Mutating a nanobody against a bacterial serine protease

The target is a bacterial serine protease: MSRLPPLLLLCLLPFASAAAEADKPSRADLQRVLERHGRSVVHVKGPRNAGPGVFVGSAGQVLTSVTPVGASFTGLNAATVEHDGKTLPARVVMASQDLQVAVLAAPDGAYPAAPVKVLRDGDSLDGRWLVGVLPAKKGQPARPVPARARAAQPPFYDVPLALPAGSPVFDAEGRLVAVVVKKHRRGCRVLPLSAVKVELASVDMP

The starting nanobody, numbered sequentially like the target, is: QVQLQESGGGLVQAGGSLRLSCAASGNISSFVFMGWYRQAPGKEREFVAAIFRTGNTDYADSVKGRFTISRDNAKNTVYLQMNSLKPEDTAVYYCASSGYEYWGQGTQVTVSS

Co-folded model of the target and the binder:
């Protein structure tokens, strides 16, 4: 221990590099996200298109991209939500072309949901580690993948994971923080839940 | 288990009309929507029209004003009335239930110029 670098020299090491690596999601963090994703993710199907969505709260609110449902069906049972082998009708509560998301309402009941994280004013996802779940395909199971978010045109962020629109995105603590609004060739664009907090809170549940 | 069977396809000259039927073995009023889809050779399947349990309808832009979807719950049948047909409407037409759970086997529509 007397052969360690001087304490002053250790204090002068690039703190940002060590902190960035220490903040990366652990294997346990990734596994927690995978489990919460598996419980809360749904398959949204409209007549034109289909994609994933996620329960936001236990009362049956579903957040998804606008793509499967379209804005002109607000107020209608115009989609289905498939979860745990069950197909349920879902009412389109709101759809926003500006935010590229829709909120659906499943029938009255109790639904699995992950804890949510709503950013406070002044907080940002820029440079933060997030976790997405790549869907299963061709004999490969679904797998959690960490990635750093980068600020894009407000209120959006870009994530270097090619996730389908409507996919949930989690923080390292396994809290739902964002939803994918658009898939790109080498990544996706996401909307943080803070951008729709008012719309989610105003959902009139039967 | 519901089975869907399309009928009413055939060969027709441009400007002509056809009426497709989709007969279901189960109660179609239990589905959130029923839809018509089509697939031309070498192309991906595309949306044509849908009818919701509420009676509301939706149409692809390429068929608006020419095609009409309707249903008869007593006969468990969904219809697609196709007017002013164009060669570009040539395809195999499929009906499907909401959730894409059940599909018919398709009926060929060929529109000659």
């Amino acid at each position: 221990m007397s052969r360690l670098p001087p304490l002053l020299l250790l204090c002068l090491l690039p703190f940002a590099s060590a902190a960035a690596e220490a903040d990366k999601p652990s294997r346990a963090d990734l596994q927690r996200v995978l489990e919460r994703h598996g419980r809360s993710v749904v398959h949204v199907k409209g007549p034109r298109n289909a994609g994933p969505g996620v329960f936001v709260g236990s009362a049956g609110q579903v957040l998804t991209s606008v793509t499967p449902v379209g804005a002109s069906f607000t107020g209608l049972n115009a989609a289905t939500v498939e979860h745990d082998g069950k197909t349920l009708p879902a009412r389109v509560v709101m759809a926003s072309q500006d935010l590229q998301v829709a909120v659906l309402a499943a029938p009255d009941g109790a639904y699995p949901a992950a804890p949510v994280k709503v950013l406070r004013d002044g907080d940002s996802l820029d440079g933060r580690w997030l976790v997405g779940v790549l869907p299963a395909k061709k004999g490969q199971p679904a797998r959690p993948v960490p990635a750093r978010a980068r600020a894009a045109q407000p209120p959006f962020y870009d994530v270097p994971l090619a996730l389908p629109a409507g996919s949930p995105v989690f923080d390292a603590e396994g809290r739902l923080v964002a939803v994918v609004v658009k898939k790109h060739r080498r990544g996706c664009r996401v909307l943080p839940l803070s951008a729709v907090k008012v719309e989610l809170a105003s959902v009139d549940m039967p | 288990q519901v089975q869907l069977q399309e009928s009413g396809g055939g060969l027709v000259q441009a400007g002509g009309s056809l009426r497709l039927s989709c007969a279901a073995s189960g109660n179609i009023s239990s589905f959130v929507f029923m839809g018509w889809y089509r697939q031309a050779p070498g192309k991906e399947r595309e949306f044509v029209a849908a009818i919701f349990r509420t009676g509301n309808t939706d149409y692809a832009d390429s068929v608006k004003g020419r095609f009409t979807i309707s249903r008869d719950n007593a006969k468990n049948t969904v219809y697609l009335q196709m007017n002013s047909l164009k060669p570009e409407d040539t395809a195999v037409y499929y009906c499907a239930s909401s959730g894409y759970e059940y599909w018919g086997q398709g009926t060929q529509v060929t529109v000659s110029s």

All structures and binding outcomes described here come from computation, not from measurement.

Q: What happens when the nanobody's CDR3 takes the mutation Y100E?

A: The modelled interaction gets much stronger. Y100 hydrogen-bonds to the backbone of target G46 and P47, whereas E100 makes a backbone hydrogen bond to target K45. Nanobody F33 and S97 also engage that lysine, while G99 loses its bond to it. An acidic residue may suit the positive charge nearby, although no new salt bridge appears. This candidate becomes the template, the best design so far, on which further mutations are made.

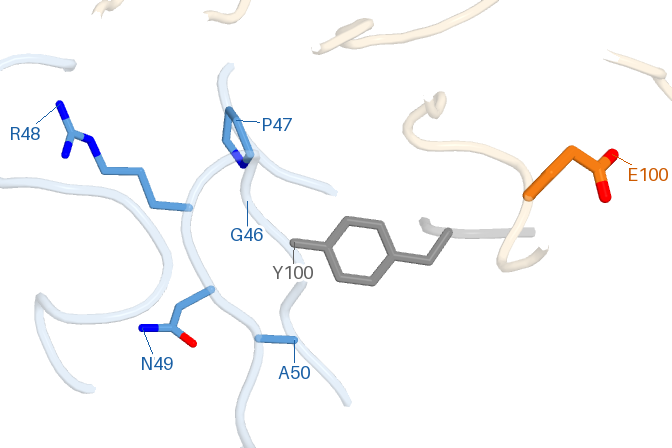
Y100E beside target residues G46 to A50, with the old side chain gray, the new one orange and the target blue. In every panel, a dashed line is a polar contact in that particular model; the text goes by what most predictions agree on, which may be fewer bonds.

Q: How does S97A, also in CDR3, compare with the template?

A: It is far inferior by the predicted score. S97 makes a backbone hydrogen bond to target K45, which A97 hardly reaches. Alanine has the same backbone, so the lost hydroxyl may have helped shape the loop. S97 stays.

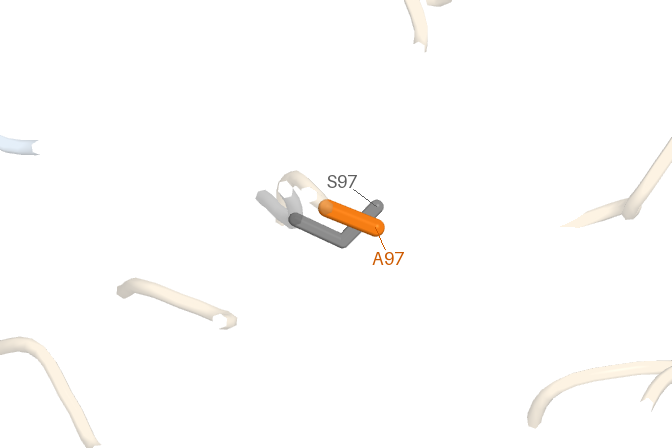
S97A, with no target residue near enough to draw.

Q: What do A50G and D58E do together in CDR2?

A: The modelled interaction gets much weaker, and the candidate cannot be placed reliably on the target. In the template, nanobody A50 rests against target P47, while D58 forms a salt bridge with target R48 and touches target F73. One mutation removes a methyl group and the other lengthens an acid, but this pairing cannot separate their effects. Neither is kept.

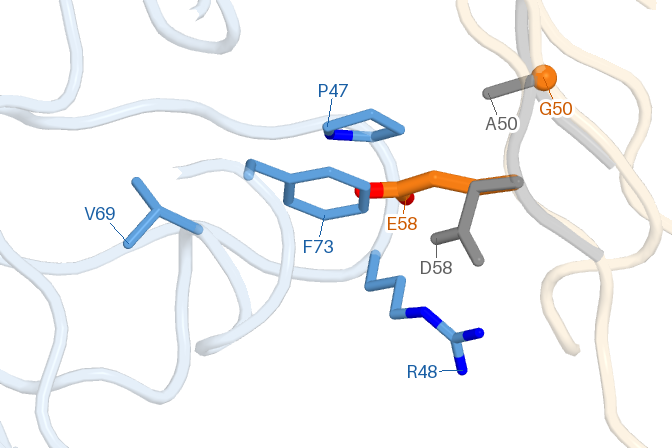
A50G and D58E laid onto the template's pose, near target P47, R48, V69 and F73.

Q: What comes of F33S in CDR1?

A: Predicted binding is far weaker, with no dependable pose. The ring of F33 lies against target K45, G46 and P47. A small, polar serine probably cannot cover that stretch, so the template keeps F33.

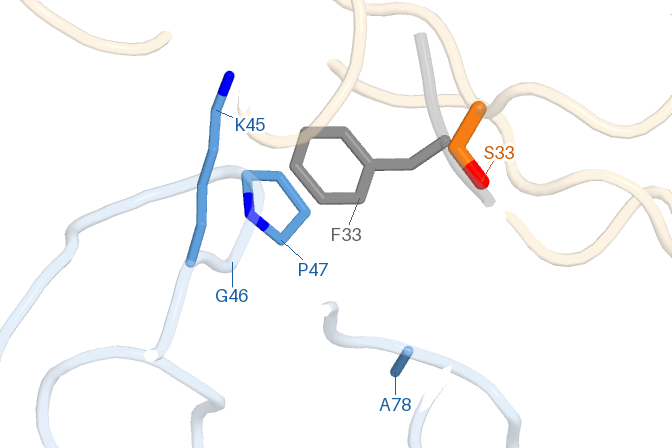
F33S placed in the template's pose, with target K45, G46, P47 and A78.

Q: Back in CDR2, what is the effect of A50S?

A: This candidate is far inferior by the computed score, and its position on the target is uncertain. The methyl of nanobody A50 meets the nonpolar ring of target P47. An added hydroxyl may crowd that contact or be buried without a partner. Alanine remains.

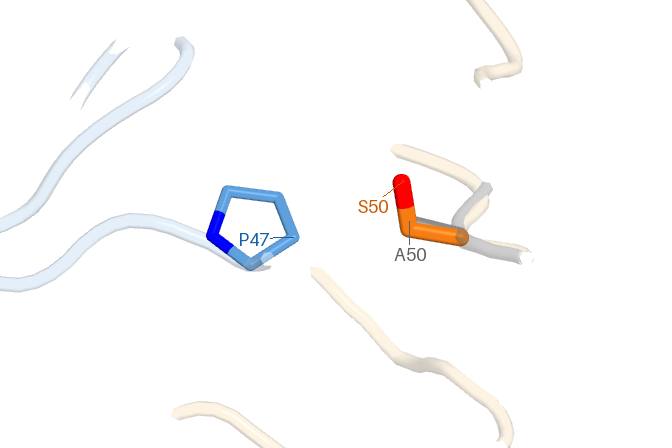
A50S overlaid on the template's pose, next to target P47.

Q: How does the CDR2 mutation F52R fare?

A: The modelled interaction weakens sharply, and no trustworthy pose emerges. F52 sits against target P47, F73 and A78, a hydrophobic patch that suits an aromatic ring. Arginine would bring a charge there, likely with nothing to offset it. The mutation is dropped.

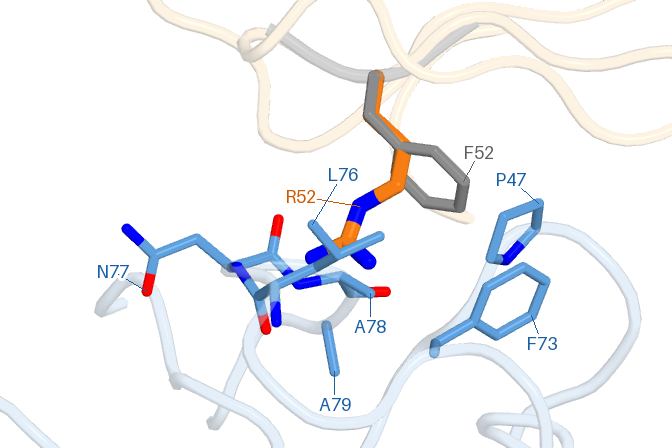
F52R laid onto the template's pose, among target P47, F73 and L76 to A79.

Q: What does V32T do in CDR1?

A: The modelled interaction is essentially unchanged. V32 contacts target A78, T80 and P89, while T32 contacts target N77 and T80. Threonine has nearly the shape of valine, which may explain why the added polarity is tolerated. With no clear gain, the template retains V32.

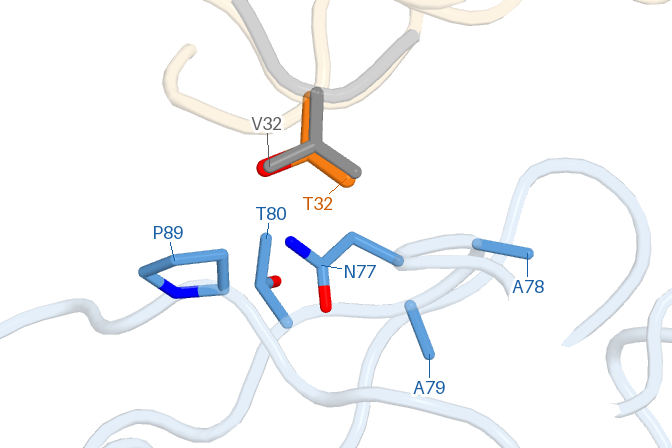
V32T beside target N77 to T80 and P89.

Q: What happens with D58E alone?

A: The candidate is far inferior by the predicted score and has no reliable pose. Glutamate keeps the charge but adds a carbon, so the salt bridge to target R48 and the fit against target F73 seem to depend on aspartate's shorter reach. D58 stays. This mutation could account for the earlier result with A50G, leaving the glycine's own effect unknown.

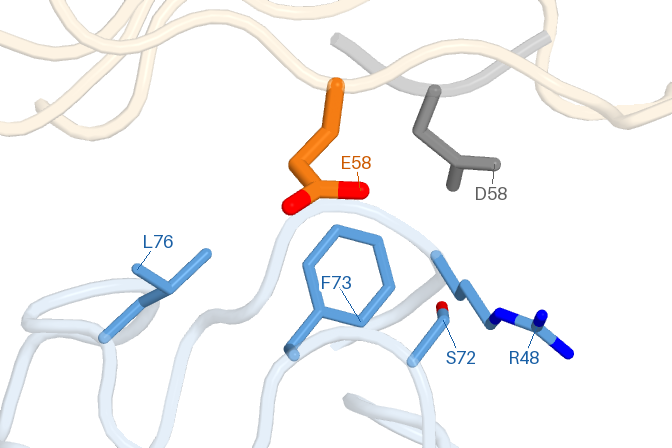
D58E with target R48, S72, F73 and L76.

Q: In CDR3, what follows from S98R?

A: The modelled interaction gets stronger. S98 only grazes target K45 and T80, but R98 hydrogen-bonds to the backbone of target P47 and R48 and lies against target N49. Arginine's length and multiple donors plausibly suit the loop's backbone carbonyls. Nanobody V32 gains contact with target N77, while S97 and E100 give up their backbone bonds to target K45. This candidate is the new template.

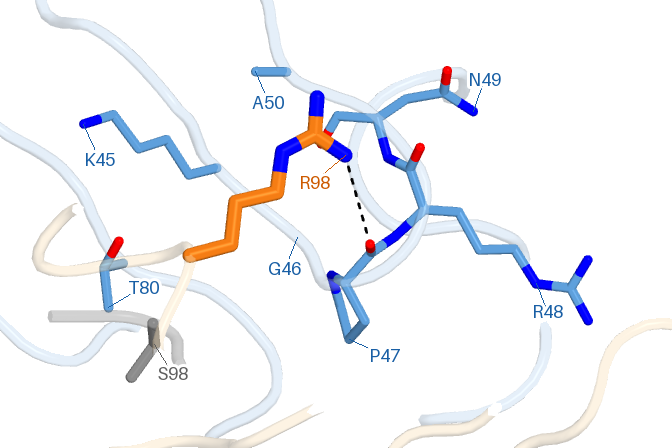
S98R with target residues K45 to A50 and T80.

Q: What results from combining R53S in CDR2 with E101D in CDR3?

A: The pair is superior by the computed score. Neither R53 nor S53 makes lasting contact with the target. E101 leans on target K45 and forms a salt bridge with it, while the shorter D101 scarcely touches it. These contacts do not explain the gain, and neither mutation can be credited alone. Both enter the template.

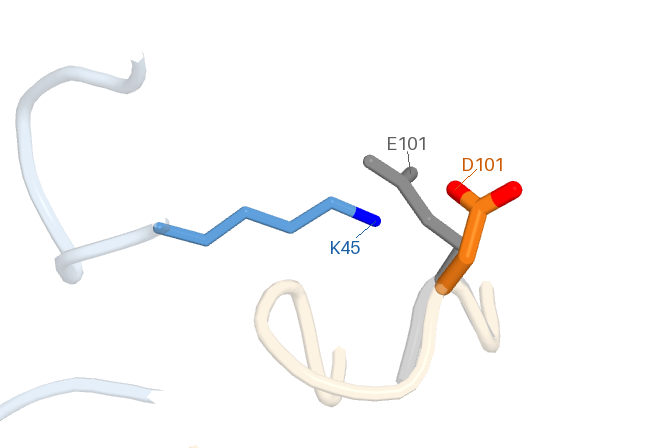
E101D near target K45.

Q: How does the CDR3 mutation G99V turn out?

A: Predicted binding becomes much weaker. In the current template, G99 makes a backbone hydrogen bond to target T80. V99 merely rests against that residue, and nanobody V32 loses its contacts with target N77, T80 and P89. A side chain here may push the neighbouring loop off the surface. Glycine is retained.

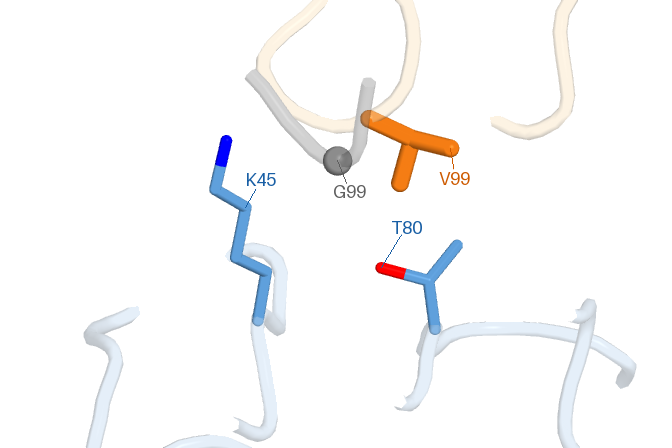
G99V beside target K45 and T80.

Q: What about D58S in CDR2 together with R98D in CDR3?

A: The modelled interaction is far weaker, and the nanobody finds no convincing placement. Serine lacks the charge that pairs D58 with target R48. Aspartate cannot donate the hydrogen bonds that R98 now makes to the backbone of target G46, P47 and R48. Either loss could matter, and both mutations are discarded.

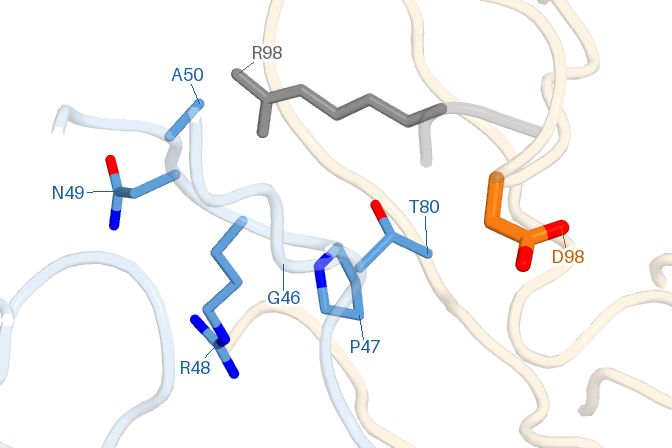
R98D laid onto the template's pose, with target G46 to A50 and T80.

Q: How do R98A and E100Y perform as a pair in CDR3?

A: By the predicted score, they are far inferior. A98 loses arginine's hold on the target loop and just brushes target T80. E100 has only marginal contact with target T80 and T87, whereas Y100 lies against target K45 without regaining its original hydrogen bonds. Nanobody G99 also loses its bond to target T80. The share due to each mutation is unclear, and the template stands.

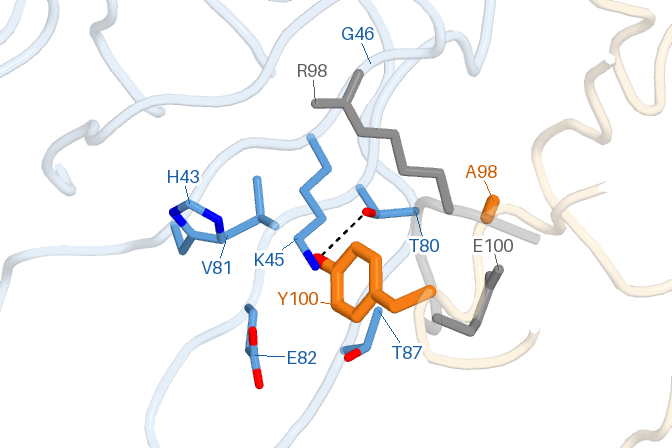
R98A and E100Y with target H43, K45, G46, T80, V81, E82 and T87.

Q: What does R98D do by itself?

A: The modelled interaction again gets much weaker. D98 makes a backbone hydrogen bond to target K45 and touches target T80, but the bonds to target G46, P47 and R48 disappear, as does the one between nanobody G99 and target T80. The loop is rich in positive charge, yet a long hydrogen-bond donor appears to serve better here than a short acid. R98 stays.

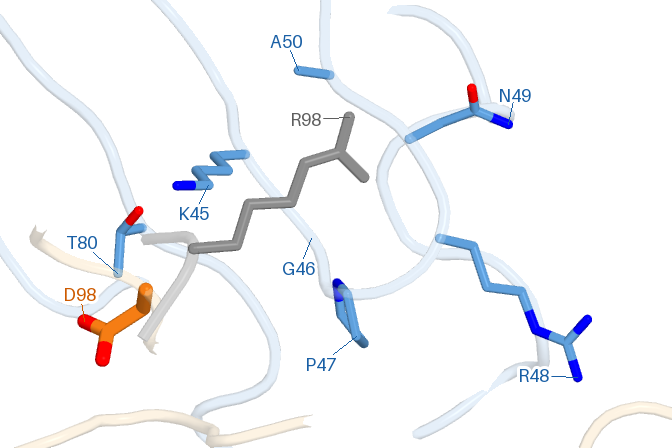
R98D alongside target K45 to A50 and T80.

Q: What happens when Y59L in CDR2 accompanies G99E in CDR3?

A: The candidate is far inferior by the computed score. L59 preserves the backbone hydrogen bond that Y59 makes to target R48. E99 trades glycine's bond to target T80 for simple contact, and both E99 and R98 gain backbone bonds to target K45. The result fits a need for glycine at nanobody position 99, though Y59L may contribute. Neither is carried forward.

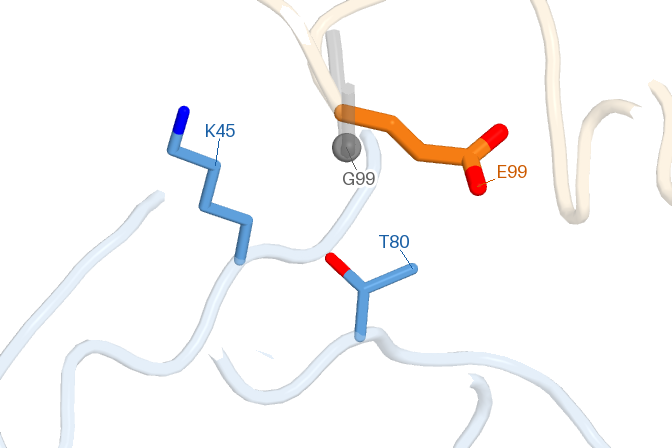
G99E near target K45 and T80.

Q: In CDR1, what is the outcome of F33W?

A: Predicted binding weakens greatly. W33 keeps phenylalanine's contacts with target K45, G46 and P47 and adds target A78, A79 and T80, but nanobody G99 loses its hydrogen bond to T80. The larger ring may displace CDR3, costing more than the extra contact returns. F33 remains.

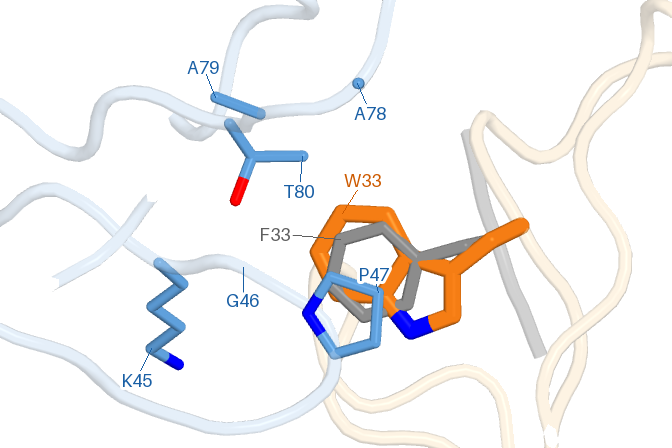
F33W with target K45 to P47 and A78 to T80.

Q: What does R98A do on its own?

A: The modelled interaction is much weaker. A98 barely reaches target T80 and replaces none of arginine's contacts with target G46 to N49. Nanobody E100 gains a backbone bond to target K45, while G99 loses its bond to target T80. Removing the arginine is thus enough for a large predicted loss, even without E100Y. The template is unchanged.

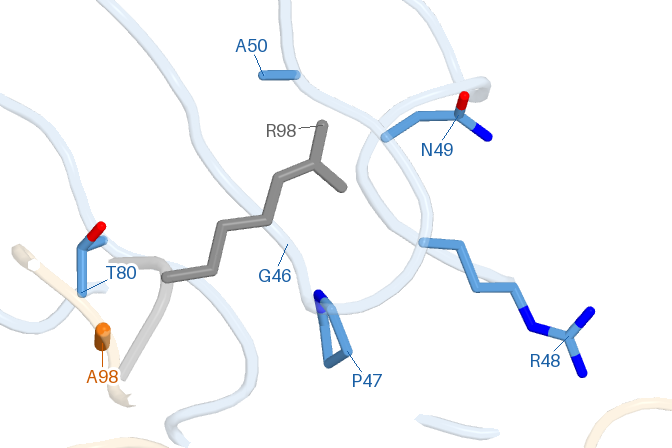
R98A beside target G46 to A50 and T80.

The best design overall carries R53S, S98R, Y100E and E101D. It is far superior to the starting nanobody by the predicted score, and its interface is modelled with confidence: QVQLQESGGGLVQAGGSLRLSCAASGNISSFVFMGWYRQAPGKEREFVAAIFSTGNTDYADSVKGRFTISRDNAKNTVYLQMNSLKPEDTAVYYCASRGEDYWGQGTQVTVSS

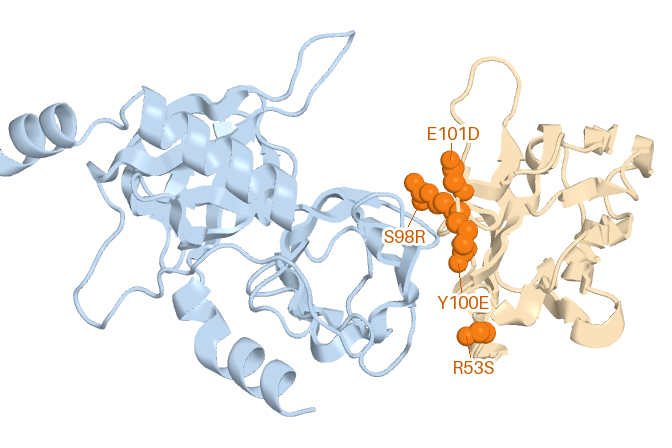
The final complex, with the target pale blue, the nanobody pale orange and the mutated side chains as orange spheres.

The predictions favor a binder that surrounds the target's K45 to N49 stretch, especially P47. Nanobody F33, F47, A50 and F52 enclose that proline, with F52 extending to target F73 and A78. Size seems to matter as much as chemistry, since phenylalanine outperforms both serine and tryptophan at 33, and alanine outperforms serine at 50.

The favored polar contacts are a short acid, D58, paired with target R48, and a long donor, R98, reaching the loop's backbone. Nanobody Y37 and Y59 add hydrogen bonds to the same loop. G99 bonds to target T80, while valine or threonine at 32 covers the neighbouring surface. Serine at 97 and glutamate at 100 are also preferred where tested, although neither makes a firm contact in the final model.

The predictions argue against arginine at nanobody position 52, a longer acid at 58, alanine or aspartate at 98, and added bulk at 99. Extra contacts alone do not ensure a stronger modelled interaction.